Variants of a minibinder against a Bacteroidota DinB family protein

The target was a DinB family protein from Bacteroidota: MNLKKMITDYSAYNLSANRQLVNWLSNQPEAELQKEVPSSFKGVLPTLNHIWAIEEMWCAHLFKNQDAVNRYGVQDLNSQEVFEGVLHRSAVIVEKVNQLSDEALIQNSYIKTPWFEANISVAEYLQHLFNHGTYHRGQIISMAHQLGFTEIPSTDFLFFSLTIANQ

The starting minibinder was: GMTVEEKLERIEELFEEVQTADTDEAAELIKEAFELLFEVQRELEADPGADPEDWEEFQFLKEQAEDAMGQVLMQLIRRAWEEEEQ

Co-folded model of the target and the binder:
């Protein structure tokens, strides 16, 4: 097992998990997707938009992806736009990760902001990104149970890993 | 000094100011908001009788601050790209 294999599989998992979630959400009534739920982002669709926002930001920083869009703080969300946007960005991230050399993956990437300064590897930023996605997908699943949604998908990493285990 | 509730109210005022601030001003306002959030966190953790509503407001404002930080960070990244192309 090497670091490139681990991060590549993690990016593929991130896309797969987002796709399963989006496919399931796309079958739900728009009113339910827009429904306010007591939470940090006030519902299912805003939480998915937040997942998309951080994917855009890290893709912009790590890969200088100039077509990145700023999704933070966007109001009056359109579900189809959020579904297509997050899946597109996740797929671009898979492609970009696949193109990284082993050397590029362990190279530190410097970022200085008014709030923090960091100089850690590309791999560590990607780990944060995919972990962040997993955290917020868990919030969406919890809200879905609270709202009484049915046929809620399992995005378990182990089952995903077994699916690709002969690679 | 300020009470937990006064600090939380100040953070809300900072977010209102961020909405009309330019990128550099917004960054400083958000920095002040995070400093207050760290103070509130320490005070709430130190007070076993802390009002649950203060904990809820703290969590909400912390997530809003993180979202505002992301927005400004994207603006800074784009500005850096434009400066590289000059």
């Amino acid at each position: 097992m090497n670091l490139k294999k681990m991060i590549t599989d993690y990016s593929a998992y991130n896309l797969s998990a987002n796709r399963q979630l989006v496919n399931w959400l796309s079958n739900q009534p728009e009113a339910e997707l827009q429904k306010e739920v007591p939470s940090s982002f006030k519902g299912v669709l805003p939480t998915l938009n937040h997942i998309w926002a951080i994917e855009e930001m890290w893709c912009a920083h790590l890969f200088k992806n100039q077509d990145a869009v700023n999704r933070y703080g966007v109001q009056d969300l359109n579900s189809q736009e959020v579904f297509e946007g997050v899946l597109h960005r996740s797929a671009v991230i898979v492609e970009k990760v696949n193109q990284l050399s082993d050397e590029a993956l362990i190279q530190n990437s410097y970022i200085k902001t008014p709030w923090f300064e960091a100089n850690i590897s590309v791999a560590e930023y990607l780990q944060h990104l995919f972990n962040h996605g997993t955290y917020h997908r868990g919030q969406i699943i919890s809200m879905a149970h609270q709202l009484g949604f049915t046929e809620i998908p399992s995005t378990d990493f182990l089952f995903f890993s077994l699916t690709i285990a002969n690679q | 000094g300020m009470t937990v509730e006064e600090k939380l109210e100040r953070i809300e005022e900072l977010f209102e100011e961020v909405q009309t601030a330019d990128t550099d001003e917004a960054a400083e306002l958000i920095k002040e908001a995070f400093e207050l959030l760290f103070e509130v966190q320490r005070e709430l953790e130190a007070d076993p009788g802390a009002d649950p509503e203060d904990w809820e407001e703290f969590q909400f404002l912390k997530e809003q601050a993180e979202d505002a930080m992301g927005q400004v960070l994207m603006q800074l990244i784009r500005r850096a790209w434009e400066e590289e192309e000059q």

Nothing was measured in the lab, so every structure and every effect described here was a computed prediction.

The first change, M74E, was predicted to be damaging and was dropped. Met74, on the binder's third helix, had nestled among the target's Met57, Ala60, Asn70 and Tyr72. With glutamate there, the binder could not be placed reliably. A charged group probably suited this largely nonpolar patch poorly.

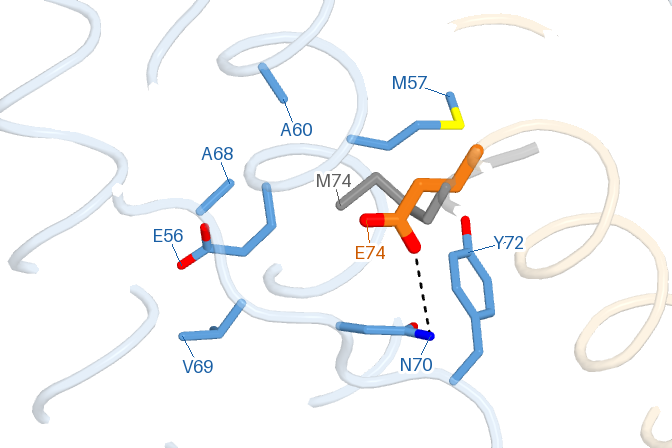
M74E near target Met57, Ala60, Asn70 and Tyr72, with the old side chain in gray, the new one in orange and target residues in blue. In every panel, a dashed line is a polar contact in that particular model; a bond that most other predictions lack is treated as absent in the text.

K31F and I77V together were predicted to be tolerated, with no gain, and were not kept. On the binder's second helix, Phe31 rested against target Trp115, which lysine had only grazed. Binder Ile77 had touched target Met57, Ala60 and His61, whereas the smaller valine reached only Ala60. The two effects may have cancelled, or both may have been small.

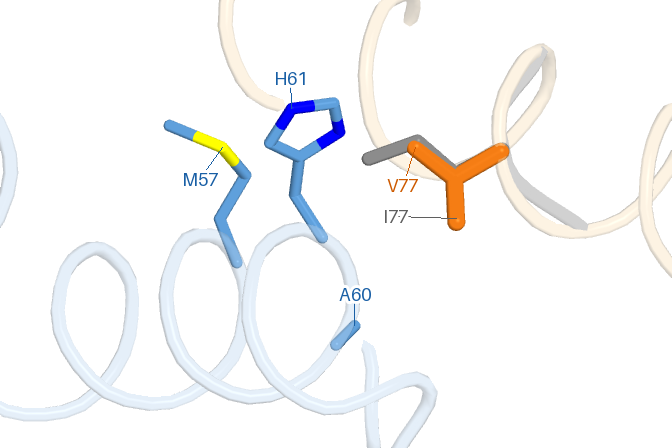
I77V beside target Met57, Ala60 and His61.

Pairing E63I with E84Q was predicted to be neutral, so the starting design stayed. Binder Ile63 gave up glutamate's hydrogen bond to target Ser40 but lay against Ser40 and Phe41. Binder Gln84 lost the salt bridge to target Lys64. Neither polar link seemed essential in this combination.

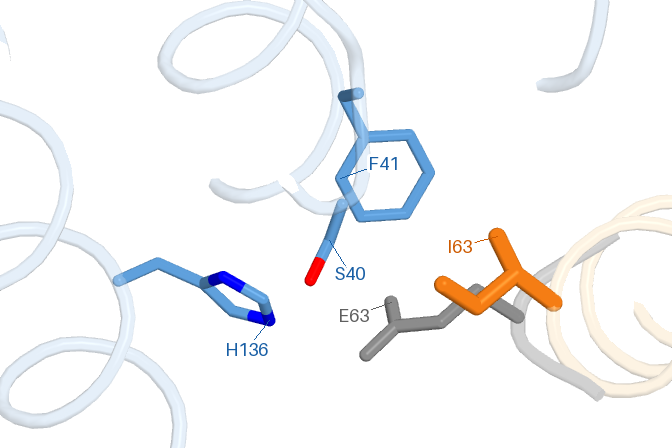
E63I with target Ser40, Phe41 and His136.

E84R was predicted to be tolerated and was not carried forward. Reversing the charge removed the salt bridge to target Lys64, while binder Met74 picked up contacts with target Glu56 and Ala68. This again suggested that the salt bridge contributed little.

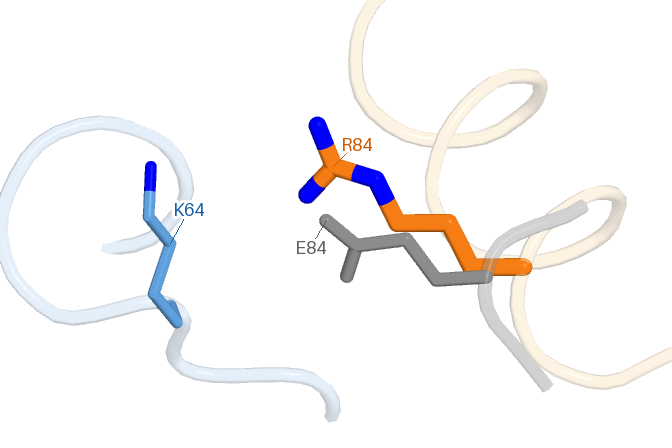
E84R and target Lys64.

E63D was predicted to be strongly advantageous and gave the best design so far. On the binder's third helix, glutamate had hydrogen bonded only to target Ser40. Aspartate kept that bond and added others to target Tyr135 and Gln139. Nearby, binder Phe60 shifted from target Lys42 to Ser39, and binder Gln64 engaged target Phe41 and the Ser40 backbone. Being one carbon shorter, aspartate apparently held the same charge where these polar groups could converge on it.

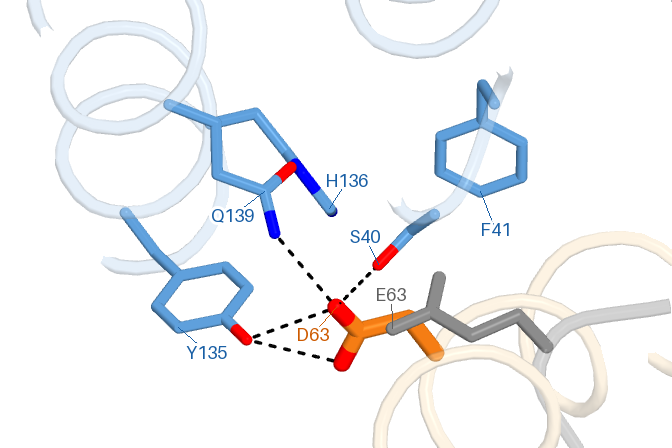
E63D among target Ser40, Tyr135 and Gln139.

Made on that new background, Q71M was predicted to be neutral and was set aside. Methionine leaned on target Tyr72 as glutamine had, so a less polar side chain of similar length offered no evident benefit.

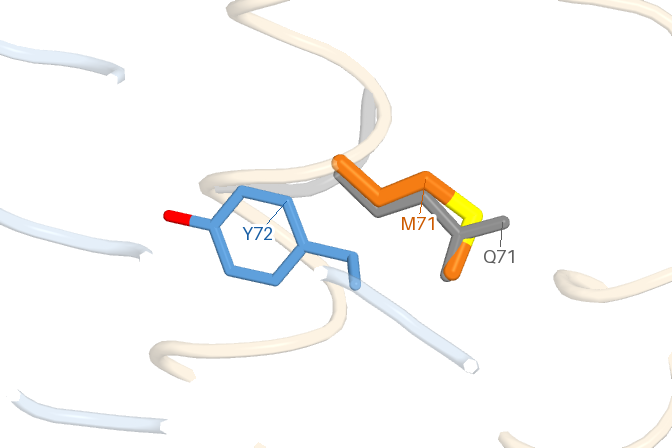
Q71M next to target Tyr72.

The design with I30Y and F60L was predicted to be damaging, and neither change was kept. Binder Tyr30 still met target Trp115, while binder Leu60 retained target Ser39 and Ser40 but lost Pro38. Binder Gln64 also left target Phe41, although binder Gln59 gained a hydrogen bond to target Tyr135. Poorer coverage of the target's Pro38 loop was a plausible cause, but the two changes were not separated.

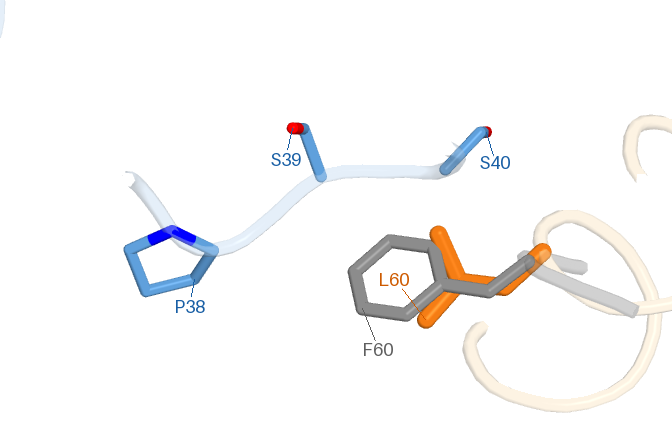
F60L alongside target Pro38, Ser39 and Ser40.

D67V was predicted to be severely damaging and was discarded. Asp67, on the binder's third helix, had sat against target Phe41, His50 and Tyr72 and hydrogen bonded to His50. Valine kept Phe41 and Tyr72 but lost His50 entirely. Binder Phe60 also came away from target Ser39 and Ser40, and binder Asp63 lost its bond to target Tyr135, suggesting that the link to His50 helped seat this whole stretch of helix.

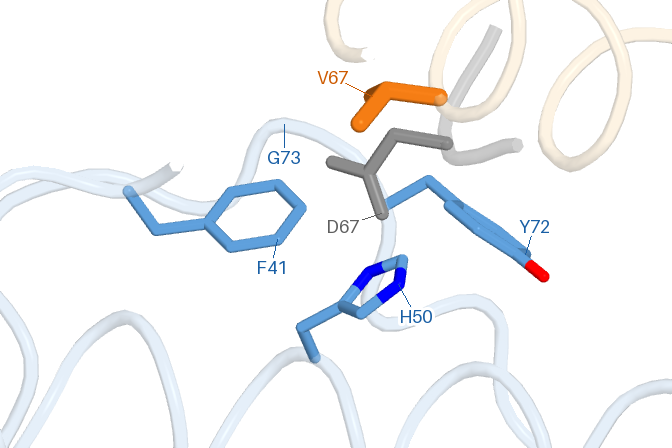
D67V with target Phe41, His50 and Tyr72.

Combining F15L with L73M was predicted to be advantageous, and both joined the best design so far. Binder position 15, on the first helix, made no lasting target contact with either side chain. Binder Met73 kept leucine's contact with target Met57 and extended to Ile111 and Trp115. Among other shifts, binder Lys31 settled onto target Trp115 as binder Phe34 left it, and binder Gln59 bonded to target Tyr135. Methionine's reach may have helped, but the gain belonged to the pair.

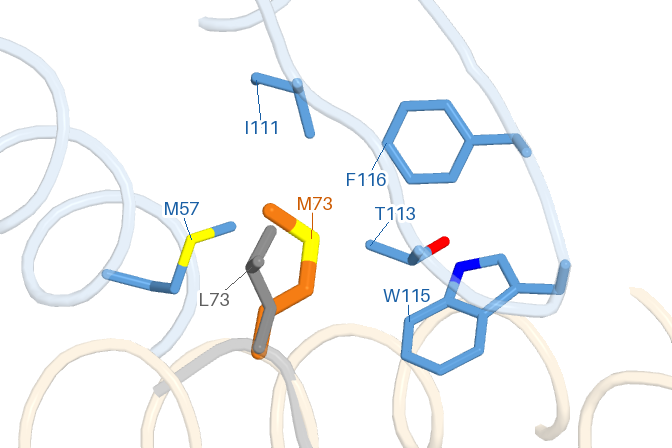
L73M among target Met57, Ile111 and Trp115.

L76V was predicted to be tolerated but was not adopted. Binder Leu76 had only brushed target Trp115, and valine made no persistent contact, so there was probably little to lose at this position.

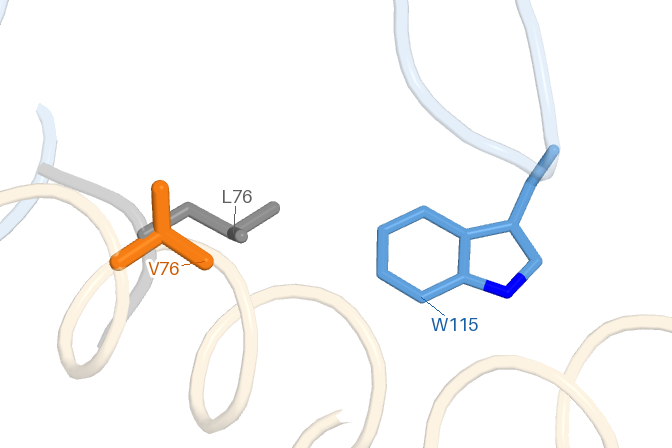
L76V near target Trp115.

Q71G was predicted to be advantageous and was carried forward. Removing the side chain ended its contact with target Tyr72, but the glycine backbone hydrogen bonded to target Asn70. Binder Val18 and Ala68 now met that tyrosine, while binder Met74 left it. Glycine usually costs a helix some stability, but here it seemed to let the target loop come closer.

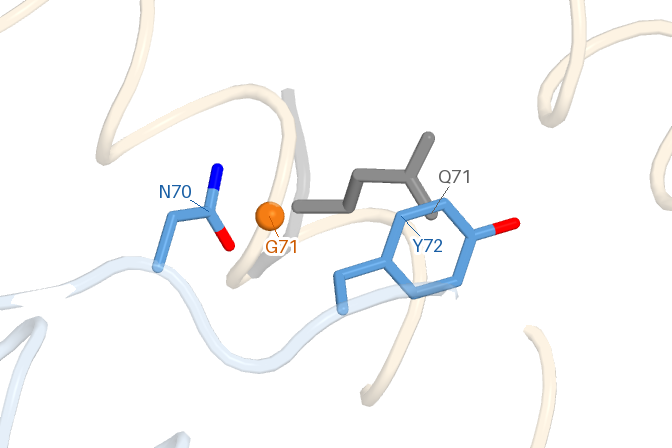
Q71G beside target Asn70 and Tyr72.

The reversal M73L was predicted to be neutral, and methionine stayed. Binder Met73 had contacted target Met57, Ile111, Trp115 and Phe116, whereas leucine touched Met57 and Thr113. Binder Ala27 gained a backbone hydrogen bond to target Trp115, and binder Leu76 reached target Pro114, perhaps compensating. Methionine was thus dispensable in this background, a further reason not to credit it alone for the earlier gain.

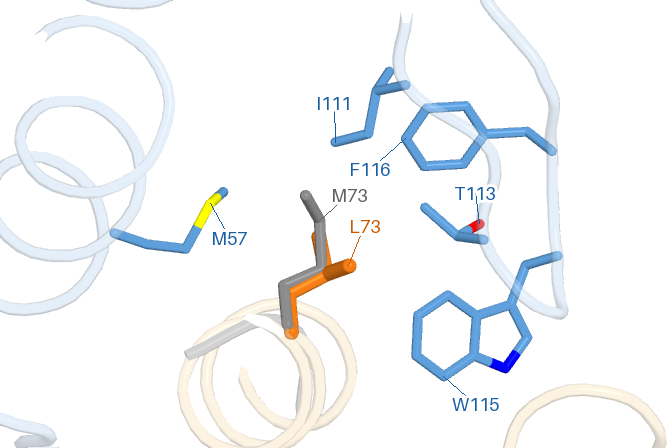
M73L with target Met57, Ile111, Thr113, Trp115 and Phe116.

D67H was predicted to be tolerated, leaving the best design so far unchanged. Like aspartate, histidine lay against target Phe41, His50 and Tyr72 and hydrogen bonded to His50. That bond therefore appeared to matter more than a negative charge.

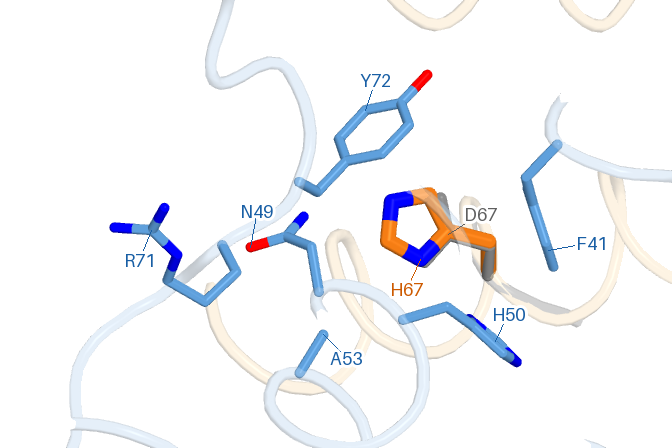
D67H amid target Phe41, His50 and Tyr72.

G71T was predicted to be highly damaging, so glycine was retained. Threonine touched target Tyr72, but the backbone bond to target Asn70 disappeared, as did the contact between binder Ala68 and that tyrosine. A side chain branching so near the backbone probably held the target loop away.

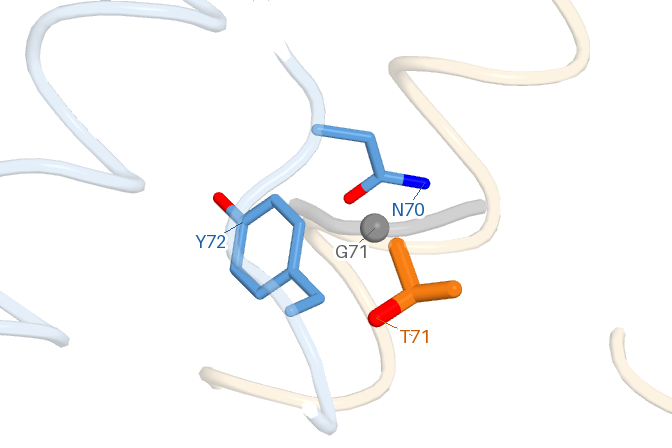
G71T next to target Asn70 and Tyr72.

Q64L was predicted to be neutral and was left out. Leucine stayed on target Phe41 but could not reproduce glutamine's hydrogen bond to the target's Ser40 backbone. Binder Asp63 also lost its bond to target Tyr135, so neither bond seemed indispensable.

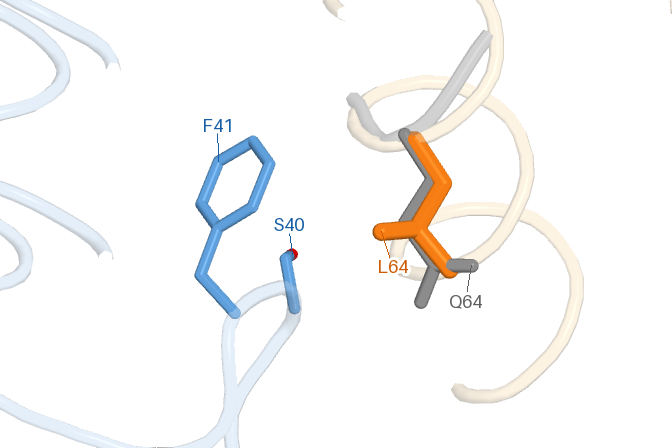
Q64L with target Ser40 and Phe41.

I77L was predicted to be advantageous and entered the best design so far. On the binder's third helix, leucine kept target Ala60 and His61 but gave up Met57. Binder Met73 exchanged target Ile111 for His61, binder Ala27 gained a backbone bond to target Trp115, and binder Phe60 reached target Pro38. Leucine's own contacts did not explain the gain. It generally favors helices more than isoleucine or valine does, and may have helped its neighbors settle.

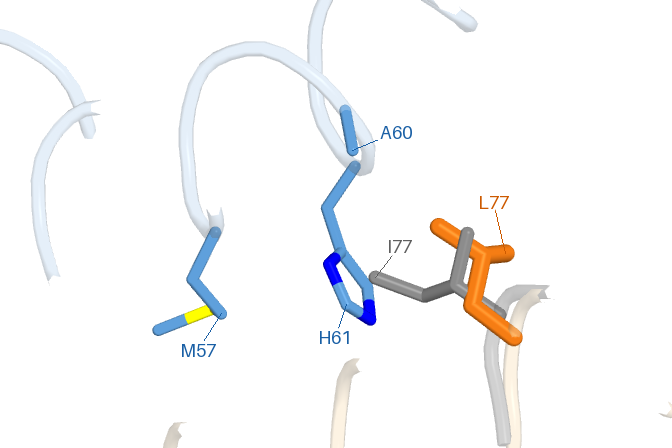
I77L near target Met57, Ala60 and His61.

D67I was predicted to be strongly damaging and was rejected. Like valine, isoleucine touched target Phe41 and Tyr72 but lost His50. Binder Val18 and Gln19 also parted from target Tyr72. Both nonpolar, branched replacements had now fared badly where histidine had not, supporting a need for a hydrogen-bonding side chain.

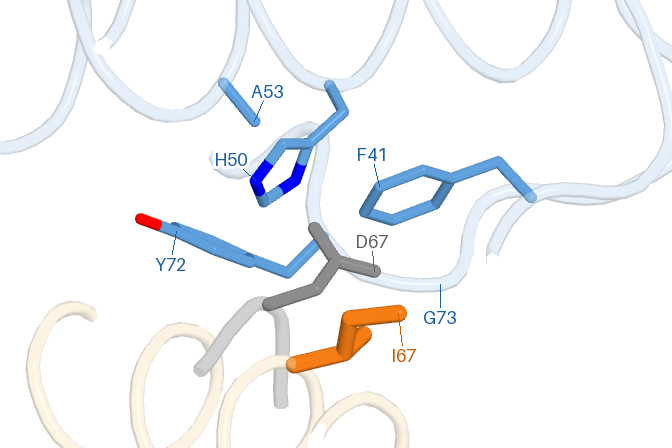
D67I beside target Phe41, His50 and Tyr72.

Together, K31Y and Q59S were predicted to be tolerated, and neither was kept. Binder Tyr31 lay against target Trp115, which lysine had scarcely reached. The short binder Ser59 lost glutamine's hydrogen bond to target Tyr135 and only skimmed Ser40. A gain may have offset a loss, though neither change was tried alone.

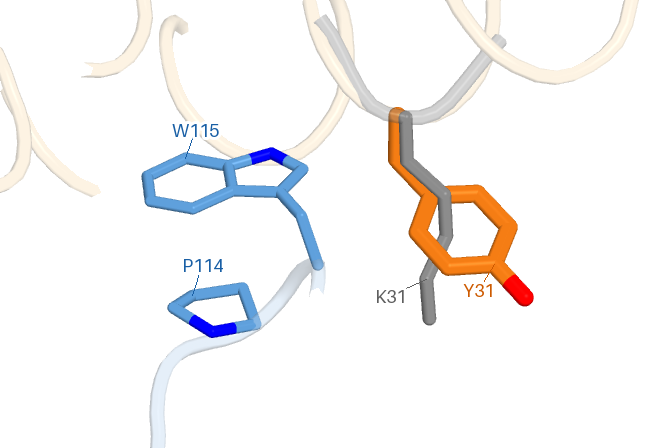
K31Y with target Pro114 and Trp115.

The best design overall carried F15L, E63D, Q71G, L73M and I77L. It ranked far above the start, and its interface was predicted with confidence.

Its sequence was: GMTVEEKLERIEELLEEVQTADTDEAAELIKEAFELLFEVQRELEADPGADPEDWEEFQFLKDQAEDAMGGVMMQLLRRAWEEEEQ

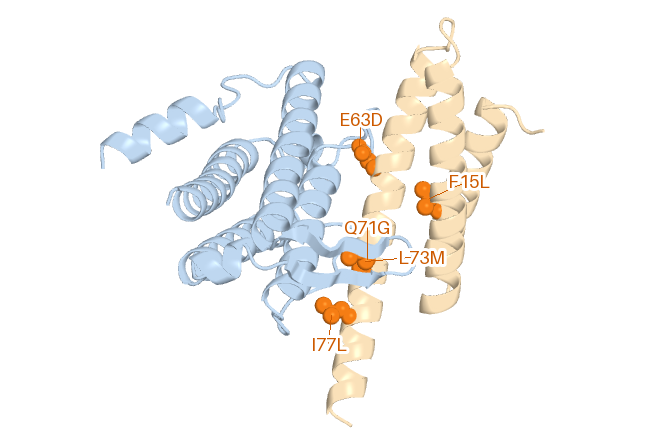
The final complex, with the target in pale blue, the binder in pale orange and side chains that differ from the start as orange spheres.

Against this target, the predictions favored a third helix with well-placed polar groups followed by a nonpolar face. Binder position 63 did best as aspartate, facing target Ser40, Tyr135 and Gln139. Position 67 needed a hydrogen-bond partner for target His50, and either aspartate or histidine served. Glycine was preferred at binder position 71, beside target Asn70 and Tyr72. Further along, the predictions favored methionine or leucine at 73, methionine at 74 and leucine at 77, covering the target's Met57, Ala60 and His61. Binder Phe60 lay along the target's Pro38 loop, and binder Ala27, Ile30, Phe34, Met69 and Val72 surrounded target Trp115, though none of these was varied alone.

The predictions disfavored valine or isoleucine at binder position 67, threonine at 71, glutamate at 74, and the combination of Tyr30 with Leu60. They were largely indifferent to the changes tried at binder positions 31, 59, 64, 76 and 84, some of which were seen only in pairs.